Computational redesign of a minibinder against an anti-sigma factor antagonist

The target was the anti-sigma factor antagonist from Saccharopolyspora erythraea, in a sequence that may be one domain of the protein.

Target sequence: MLANTPGTPQSETTRAPTGGVSGPTAGLPLRLRLDFTDPELAVLSASGELDALTTPALADLLWPRLMSKLSAIVVDLSGLRFLGVAGLELLVAANRYAQHRGIAFGVVNNTRTVDRALAAGGLDRTLVCYDSASEARAAVLTDGSGTSEAFVPQSRRAPVD

Starting binder sequence: MSLPFKMAYSMIRQLKKALKKGKLSKEERKKLENLIKMFEKKVKTIESLADVFDAFDEDMEKAGVDDDFLDRIFAAQAR

This is the structural model for those sequences.
Amino acid sequence: MLANTPGTPQSETTRAPTGGVSGPTAGLPLRLRLDFTDPELAVLSASGELDALTTPALADLLWPRLMSKLSAIVVDLSGLRFLGVAGLELLVAANRYAQHRGIAFGVVNNTRTVDRALAAGGLDRTLVCYDSASEARAAVLTDGSGTSEAFVPQSRRAPVD
Amino acid sequence: MSLPFKMAYSMIRQLKKALKKGKLSKEERKKLENLIKMFEKKVKTIESLADVFDAFDEDMEKAGVDDDFLDRIFAAQAR
């Protein structure tokens, strides 16, 4: 009598696999991809939820790139369903260190969820945001950052304060 | 705890991973160990992100770790 029928299954479709052994992404609702199609540009794509439990996995991919000799780093947030305080803090630190190292740093953001989270964290005017990865690649590969800062995504907002 | 502290800790974590996994010469290992040791002592008193960056640069110089060294140990995972 294992299948207590119908009252049990809530439509939980995001249940993490039972990895059994802990790892940066094991059993967590975050999927990461690191792309080096252009060797001087790292594109890190994150989909799912970026919170206190999952942010360390992104940090483990991001910090080595920040300590490398890259021309640019793009973090694609378009697949996120949630961006919490831990993720925002990582983005602040990464952006500031990238500026210190002379690495062009930008994010891909084209969802309301991420846009609101960035604004709430005060990052909407601090980060360079793009609407797509293609747009970001074009901007950072053209002469390092393009020729001007006119390529600012629509999510740029006045500070809420 | 604080964001500067969390950042510094993340940097130390990556340096320690590189020390453990890297194919480092004896001299390179010593330099990286010295960098980690010096930076760990400063982290406890750092209160701003700018101070984290400055402290790390200073400790890199003192440890003899330059950007080429960092790039060699942190360049794209060997693929």

No laboratory measurement was made: the structures are computed models, and each effect was called from how a structure prediction model scored the interface.

The first candidate carried Phe74→Asp, in helix 4 of the binder. The change was predicted to weaken the complex with the target by a large margin, so the starting design remained the current lead. Phe74 had packed against Pro64 and Met67 of the target, and its backbone had hydrogen-bonded to target Arg65. Asp74 instead formed a salt bridge with Arg65. The modelled pose also shifted, and binder Lys6 lost its salt bridge with target Glu89. A likely reason is that a small, charged side chain is a poor substitute for a large hydrophobic one beside Pro64 and Met67.

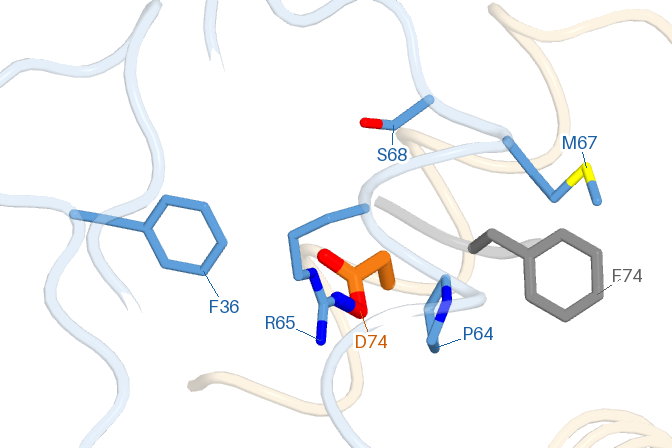
Close-up of Phe74→Asp with target residues Phe36, Pro64, Arg65, Met67 and Ser68; the old side chain is gray, the new one orange and the target blue. Dashes in these pictures mark polar contacts in a single prediction; the text goes by what most predictions agree on, which may be fewer bonds.

The next candidate carried Ser10→Trp, in helix 1. This change was predicted to render the binder more potent at binding the target, and it became the current lead. Ser10 had touched only Trp63 of the target, whereas Trp10 packed on Ala59, Trp63 and Leu90. Binder residues Leu15 and Phe56 also gained contact with target Met67, while Gln14 lost its packing on Trp63. The gain probably reflects the larger hydrophobic surface that tryptophan offers to these mostly apolar neighbors.

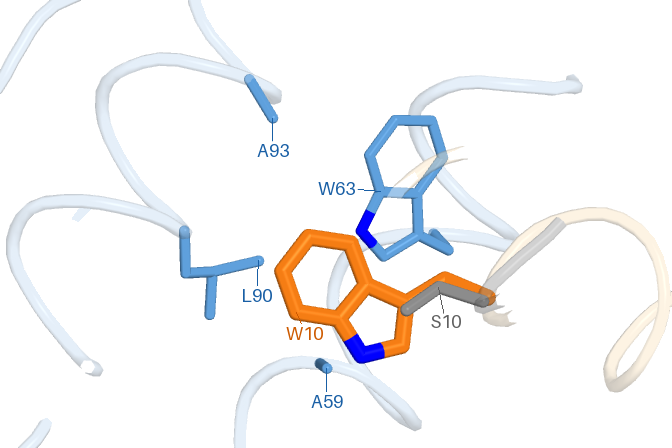
Close-up of Ser10→Trp with target residues Ala59, Trp63, Leu90 and Ala93.

Leu70→His/Phe74→Val followed, both in helix 4. With the pair in place, the binder was predicted to underperform the current lead by a wide margin, and it was set aside. Leu70 had made only marginal contact with target Met67, and His70 packed on it. Val74 kept Pro64 and gained Ser68, but lost Met67 and the backbone hydrogen bond to Arg65. Binder Asp67 and Asp68 also lost their salt bridges with target Arg101 and Lys69. Valine's smaller size may have contributed, but the two changes were not separated.

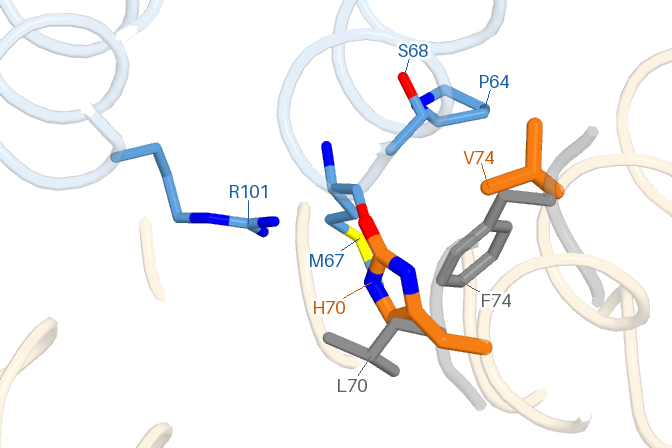
Close-up of Phe74→Val and Leu70→His with target residues Pro64, Met67, Ser68 and Arg101.

Asp57→Ala altered a helix 3 residue. Given this change, the variant was predicted to fall far short of the current lead in binding the target, and the lead stood. Asp57 had hydrogen-bonded to target His100. Alanine cannot make that bond with its side chain, which may account for the loss. The model did not place this variant with confidence, so its new contacts cannot be read.

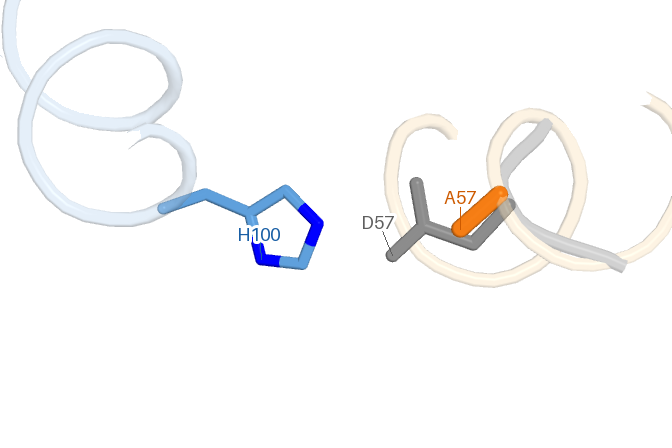
Close-up of Asp57→Ala with target residue His100, the variant laid onto the earlier design's pose.

Gln14→Ile/Asp67→Ser paired a helix 1 change with one in helix 4. In the predictions, the pair appeared to compromise binding severely, and it was not kept. Gln14 had hydrogen-bonded to target Asp60 and packed on Pro64; Ile14 packed on both but could not form the hydrogen bond. Asp67 had held a salt bridge with Arg101, and Ser67 only grazed Arg101 and Lys69. Leu15 and Phe56 of the binder also lost Met67. Lost polar and charged contacts may explain the result, though not which change mattered more.

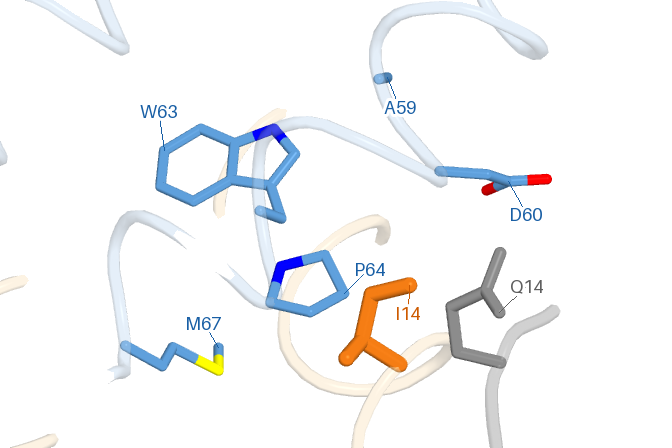
Close-up of Gln14→Ile with target residues Ala59, Asp60, Trp63, Pro64 and Met67.

Phe53→Ile/Phe74→Met changed helix 3 and helix 4 together. The pair was predicted to strengthen the complex with the target, and it became the current lead. Ile53 retained Phe53's packing on target Arg96, Tyr97 and His100. Met74 likewise retained Pro64, Met67 and the backbone hydrogen bond to Arg65. Elsewhere, Trp10 gained Ala93, and Gln14 gained Trp63 and Met67. Both new side chains are hydrophobic, which may be why the local packing survived, but the credit cannot be divided between them.

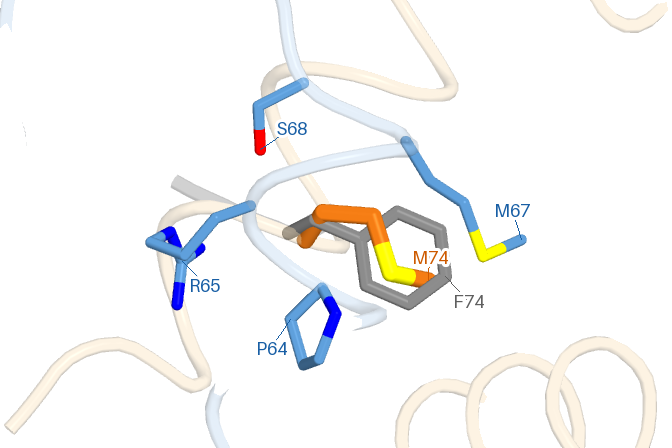
Close-up of Phe74→Met with target residues Pro64, Arg65, Met67 and Ser68.

Arg13→Lys/Ala78→Asp altered helix 1 and the loop near the binder's C-terminus. The pair was predicted to render the binder neither more nor less potent at binding the target, and the lead was unchanged. Lys13 kept the salt bridge with target Asp60, as expected of another positive residue, though not Arg13's additional packing. Ala78 had packed on Phe36; Asp78 formed a salt bridge with Arg65 instead.

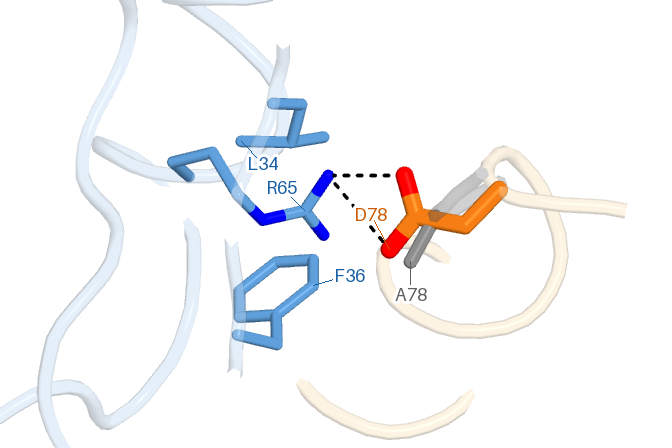
Close-up of Ala78→Asp with target residues Leu34, Phe36 and Arg65.

Asp67→Thr was tested alone in helix 4. With it in place, the binder was predicted to match the current lead, which was retained. The salt bridge from Asp67 to target Arg101 gave way to a hydrogen bond from Thr67 to Lys69, and binder Phe56 lost Met67. The new polar contact may have offset the missing charge pair.

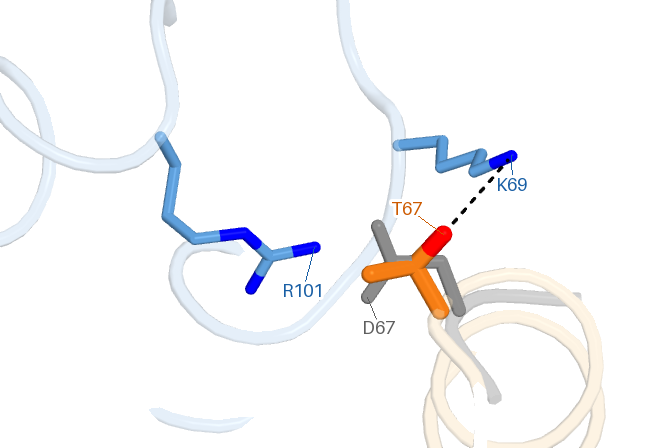
Close-up of Asp67→Thr with target residues Lys69 and Arg101.

Ile53→Tyr/Leu70→Met joined changes in helices 3 and 4. Given the pair, the variant was predicted to equal the current lead in binding the target, and it was not carried forward. Tyr53 still packed on target Tyr97 and His100 but no longer on Arg96. Met70 kept Leu70's packing on Met67, while Asp67 lost its salt bridge with Arg101. Both replacements can still pack, which may explain the small net effect.

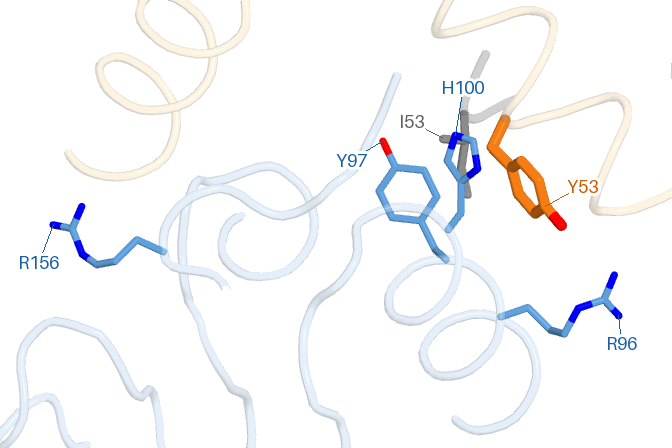
Close-up of Ile53→Tyr with target residues Arg96, Tyr97, His100 and Arg156.

Gln14→Glu/Lys17→Met changed two helix 1 residues. The pair appeared neutral for predicted binding, leaving the lead in place. Gln14's hydrogen bond to target Asp60 was replaced by two like charges in proximity, although Glu14 still packed on Trp63 and Pro64. Lys17 had only grazed Asp60, and Met17 had no lasting target contact. Repulsion at Asp60 would ordinarily be unfavorable, so the contacts do not explain why no penalty appeared.

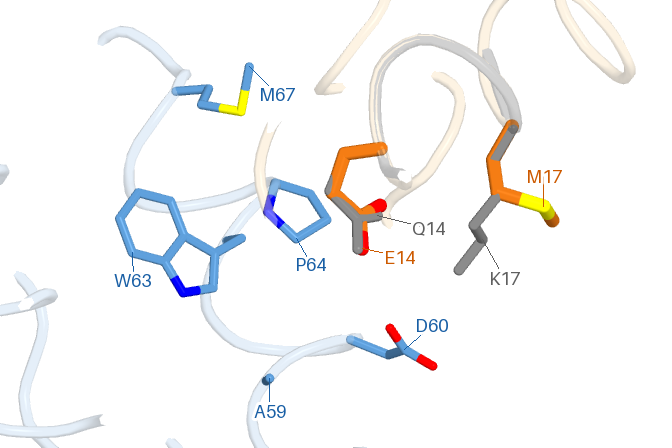
Close-up of Gln14→Glu and Lys17→Met with target residues Ala59, Asp60, Trp63, Pro64 and Met67.

Asp68→Asn/Asp71→Ser removed two negative charges from helix 4. The pair was predicted to leave the complex with the target essentially unchanged, and the lead stood. Asn68 exchanged a salt bridge with target Lys69 for a hydrogen bond. Ser71 kept Asp71's packing on Ser68 and Lys69 and its side-chain hydrogen bond to the Lys69 backbone. Retained polar contacts may have been sufficient here.

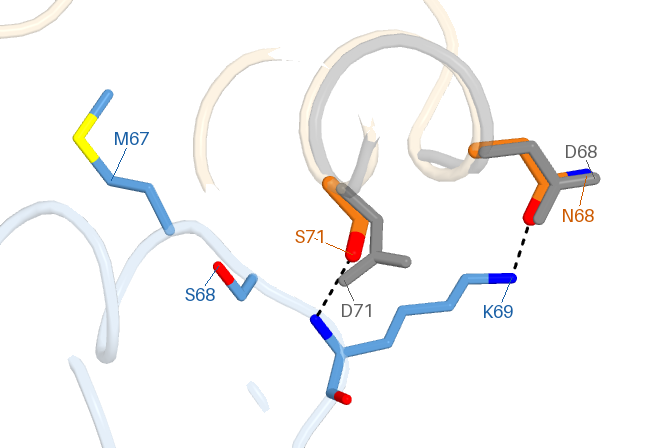
Close-up of Asp71→Ser and Asp68→Asn with target residues Met67, Ser68 and Lys69.

Leu3→Asn, near the start of helix 1, was predicted to render the binder neither more nor less potent at binding the target, and it was not adopted. Leu3 had packed on target Glu89 and Val92. Asn3 lost Val92 but stayed against Glu89 and hydrogen-bonded to it, while binder Met1 gained Leu88. The added polar contact may have compensated for the lost hydrophobic one.

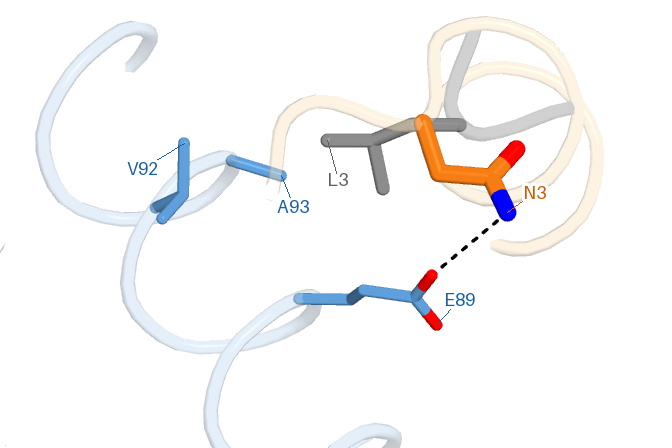
Close-up of Leu3→Asn with target residues Glu89, Val92 and Ala93.

Asp71→Tyr placed a large aromatic residue in helix 4. With it in place, the binder was predicted to match the current lead, which did not change. Tyr71 packed on target Met67, Ser68, Lys69 and Arg101 and hydrogen-bonded to Arg101, but Asp71's bond to the Lys69 backbone was lost. Asp57 gained a salt bridge with Arg101, Asp68 lost the one with Lys69, and Leu70 lost Met67. The broader contact of a larger side chain may have balanced these losses.

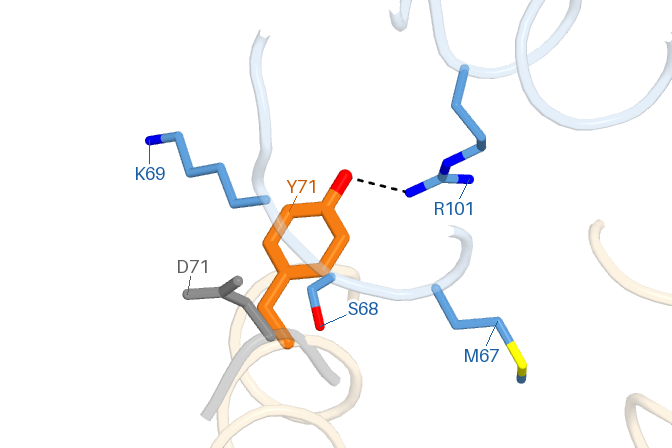
Close-up of Asp71→Tyr with target residues Met67, Ser68, Lys69 and Arg101.

Asp54→Glu/Met74→Glu combined changes in helices 3 and 4. Given the pair, the variant was predicted to fall far short of the current lead in binding the target, and it was rejected. Residue 54 had no lasting target contact before or after. Glu74 kept Pro64 but lost Met67 and the backbone hydrogen bond to Arg65. The pose shifted, and Lys6 lost its salt bridge with Glu89. A charged side chain facing Met67 is a plausible cause, although Met74→Glu was not tested alone.

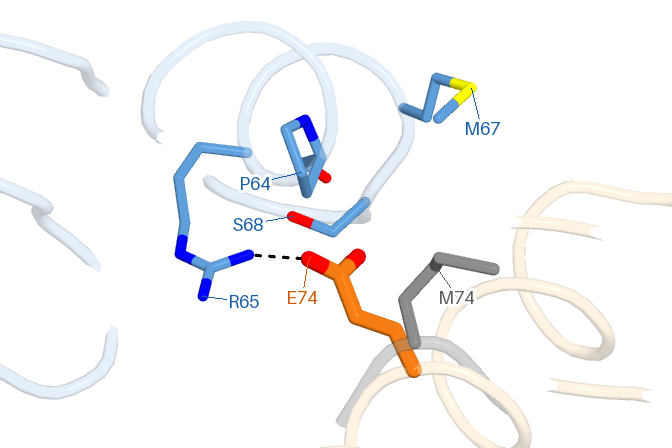
Close-up of Met74→Glu with target residues Pro64, Arg65, Met67 and Ser68, the old binder laid onto the new pose.

Asp67→Ser/Ala78→Leu changed helix 4 and the C-terminal loop. In the predictions, the pair appeared to be neutral for binding, and the lead was kept. Ser67 lost the salt bridge with target Arg101 and only brushed Lys69, and Phe56 lost Met67. Leu78 moved from Phe36 to pack on Pro64 and Arg65. That larger hydrophobic contact may have covered the loss at residue 67.

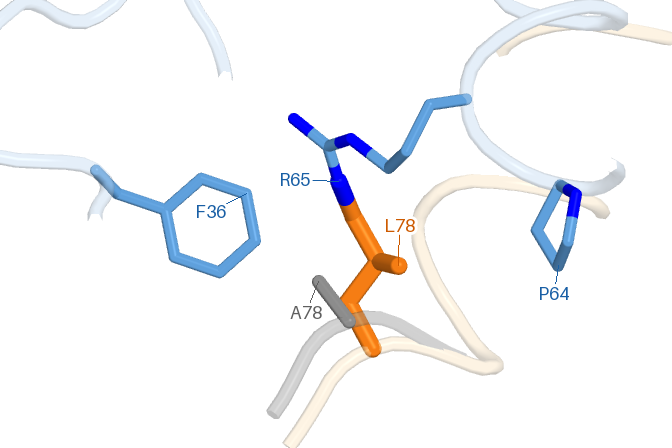
Close-up of Ala78→Leu with target residues Phe36, Pro64 and Arg65.

Glu33→Lys/Leu70→Met altered helices 2 and 4. The pair was predicted to leave the complex with the target unchanged, and it did not displace the lead. Residue 33 had no lasting target contact with either side chain. Met70 kept the packing on target Met67, as one hydrophobic residue replacing another might, while Asp67 lost its salt bridge with Arg101.

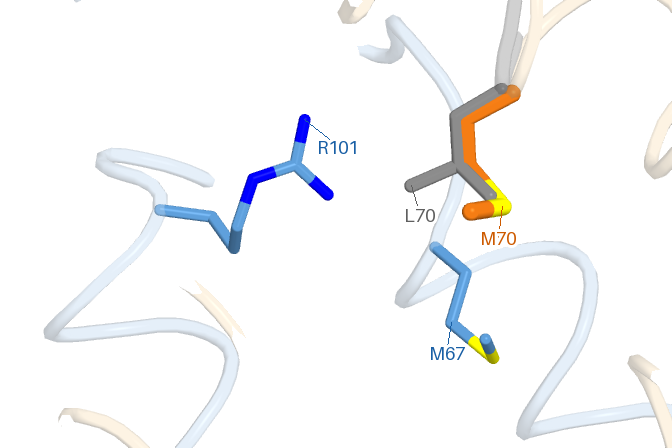
Close-up of Leu70→Met with target residues Met67 and Arg101.

The best design overall was therefore the starting binder with Ser10→Trp, Phe53→Ile and Phe74→Met, predicted to be far better than the start.

Final binder sequence: MSLPFKMAYWMIRQLKKALKKGKLSKEERKKLENLIKMFEKKVKTIESLADVIDAFDEDMEKAGVDDDFLDRIMAAQAR

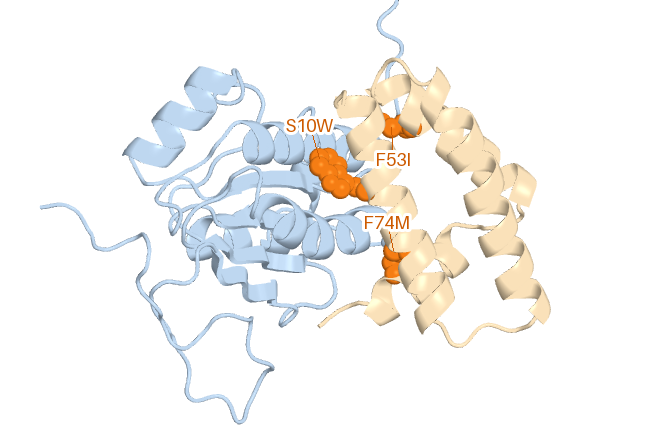
The whole final complex, with the target pale blue, the binder pale orange and the side chains that differ from the start shown as orange spheres.

Taken together, the predictions favor a binder that lays hydrophobic side chains against the target's Trp63, Pro64 and Met67 and the helix from Glu89 to Arg101, with polar contacts around them. Position 10 favors a large aromatic residue, as tryptophan improved on serine by itself. Position 74 favors a sizeable hydrophobic residue such as methionine or phenylalanine. Acidic residues there should be avoided: aspartate alone was predicted to be very costly, and glutamate fared equally badly in a pair. Valine also appeared in a poor pair, so its own effect is uncertain.

Position 57 favors aspartate, whose loss was costly on its own. Position 53 accepts isoleucine, phenylalanine or tyrosine against Tyr97 and His100. Position 14 seems better kept polar: isoleucine appeared in a poor pair, and its partner, serine at position 67, was tolerated in a later pairing. Position 13 favors a positive charge facing Asp60, with lysine tolerated in place of arginine.

Other positions look more forgiving. Residues 67, 68 and 71 accepted several replacements near Lys69 and Arg101, position 3 accepted asparagine, and position 70 accepted methionine. Losing a single salt bridge at this edge was often predicted to cost little, whereas disrupting the contacts around Met67 through position 74 was predicted to cost much more.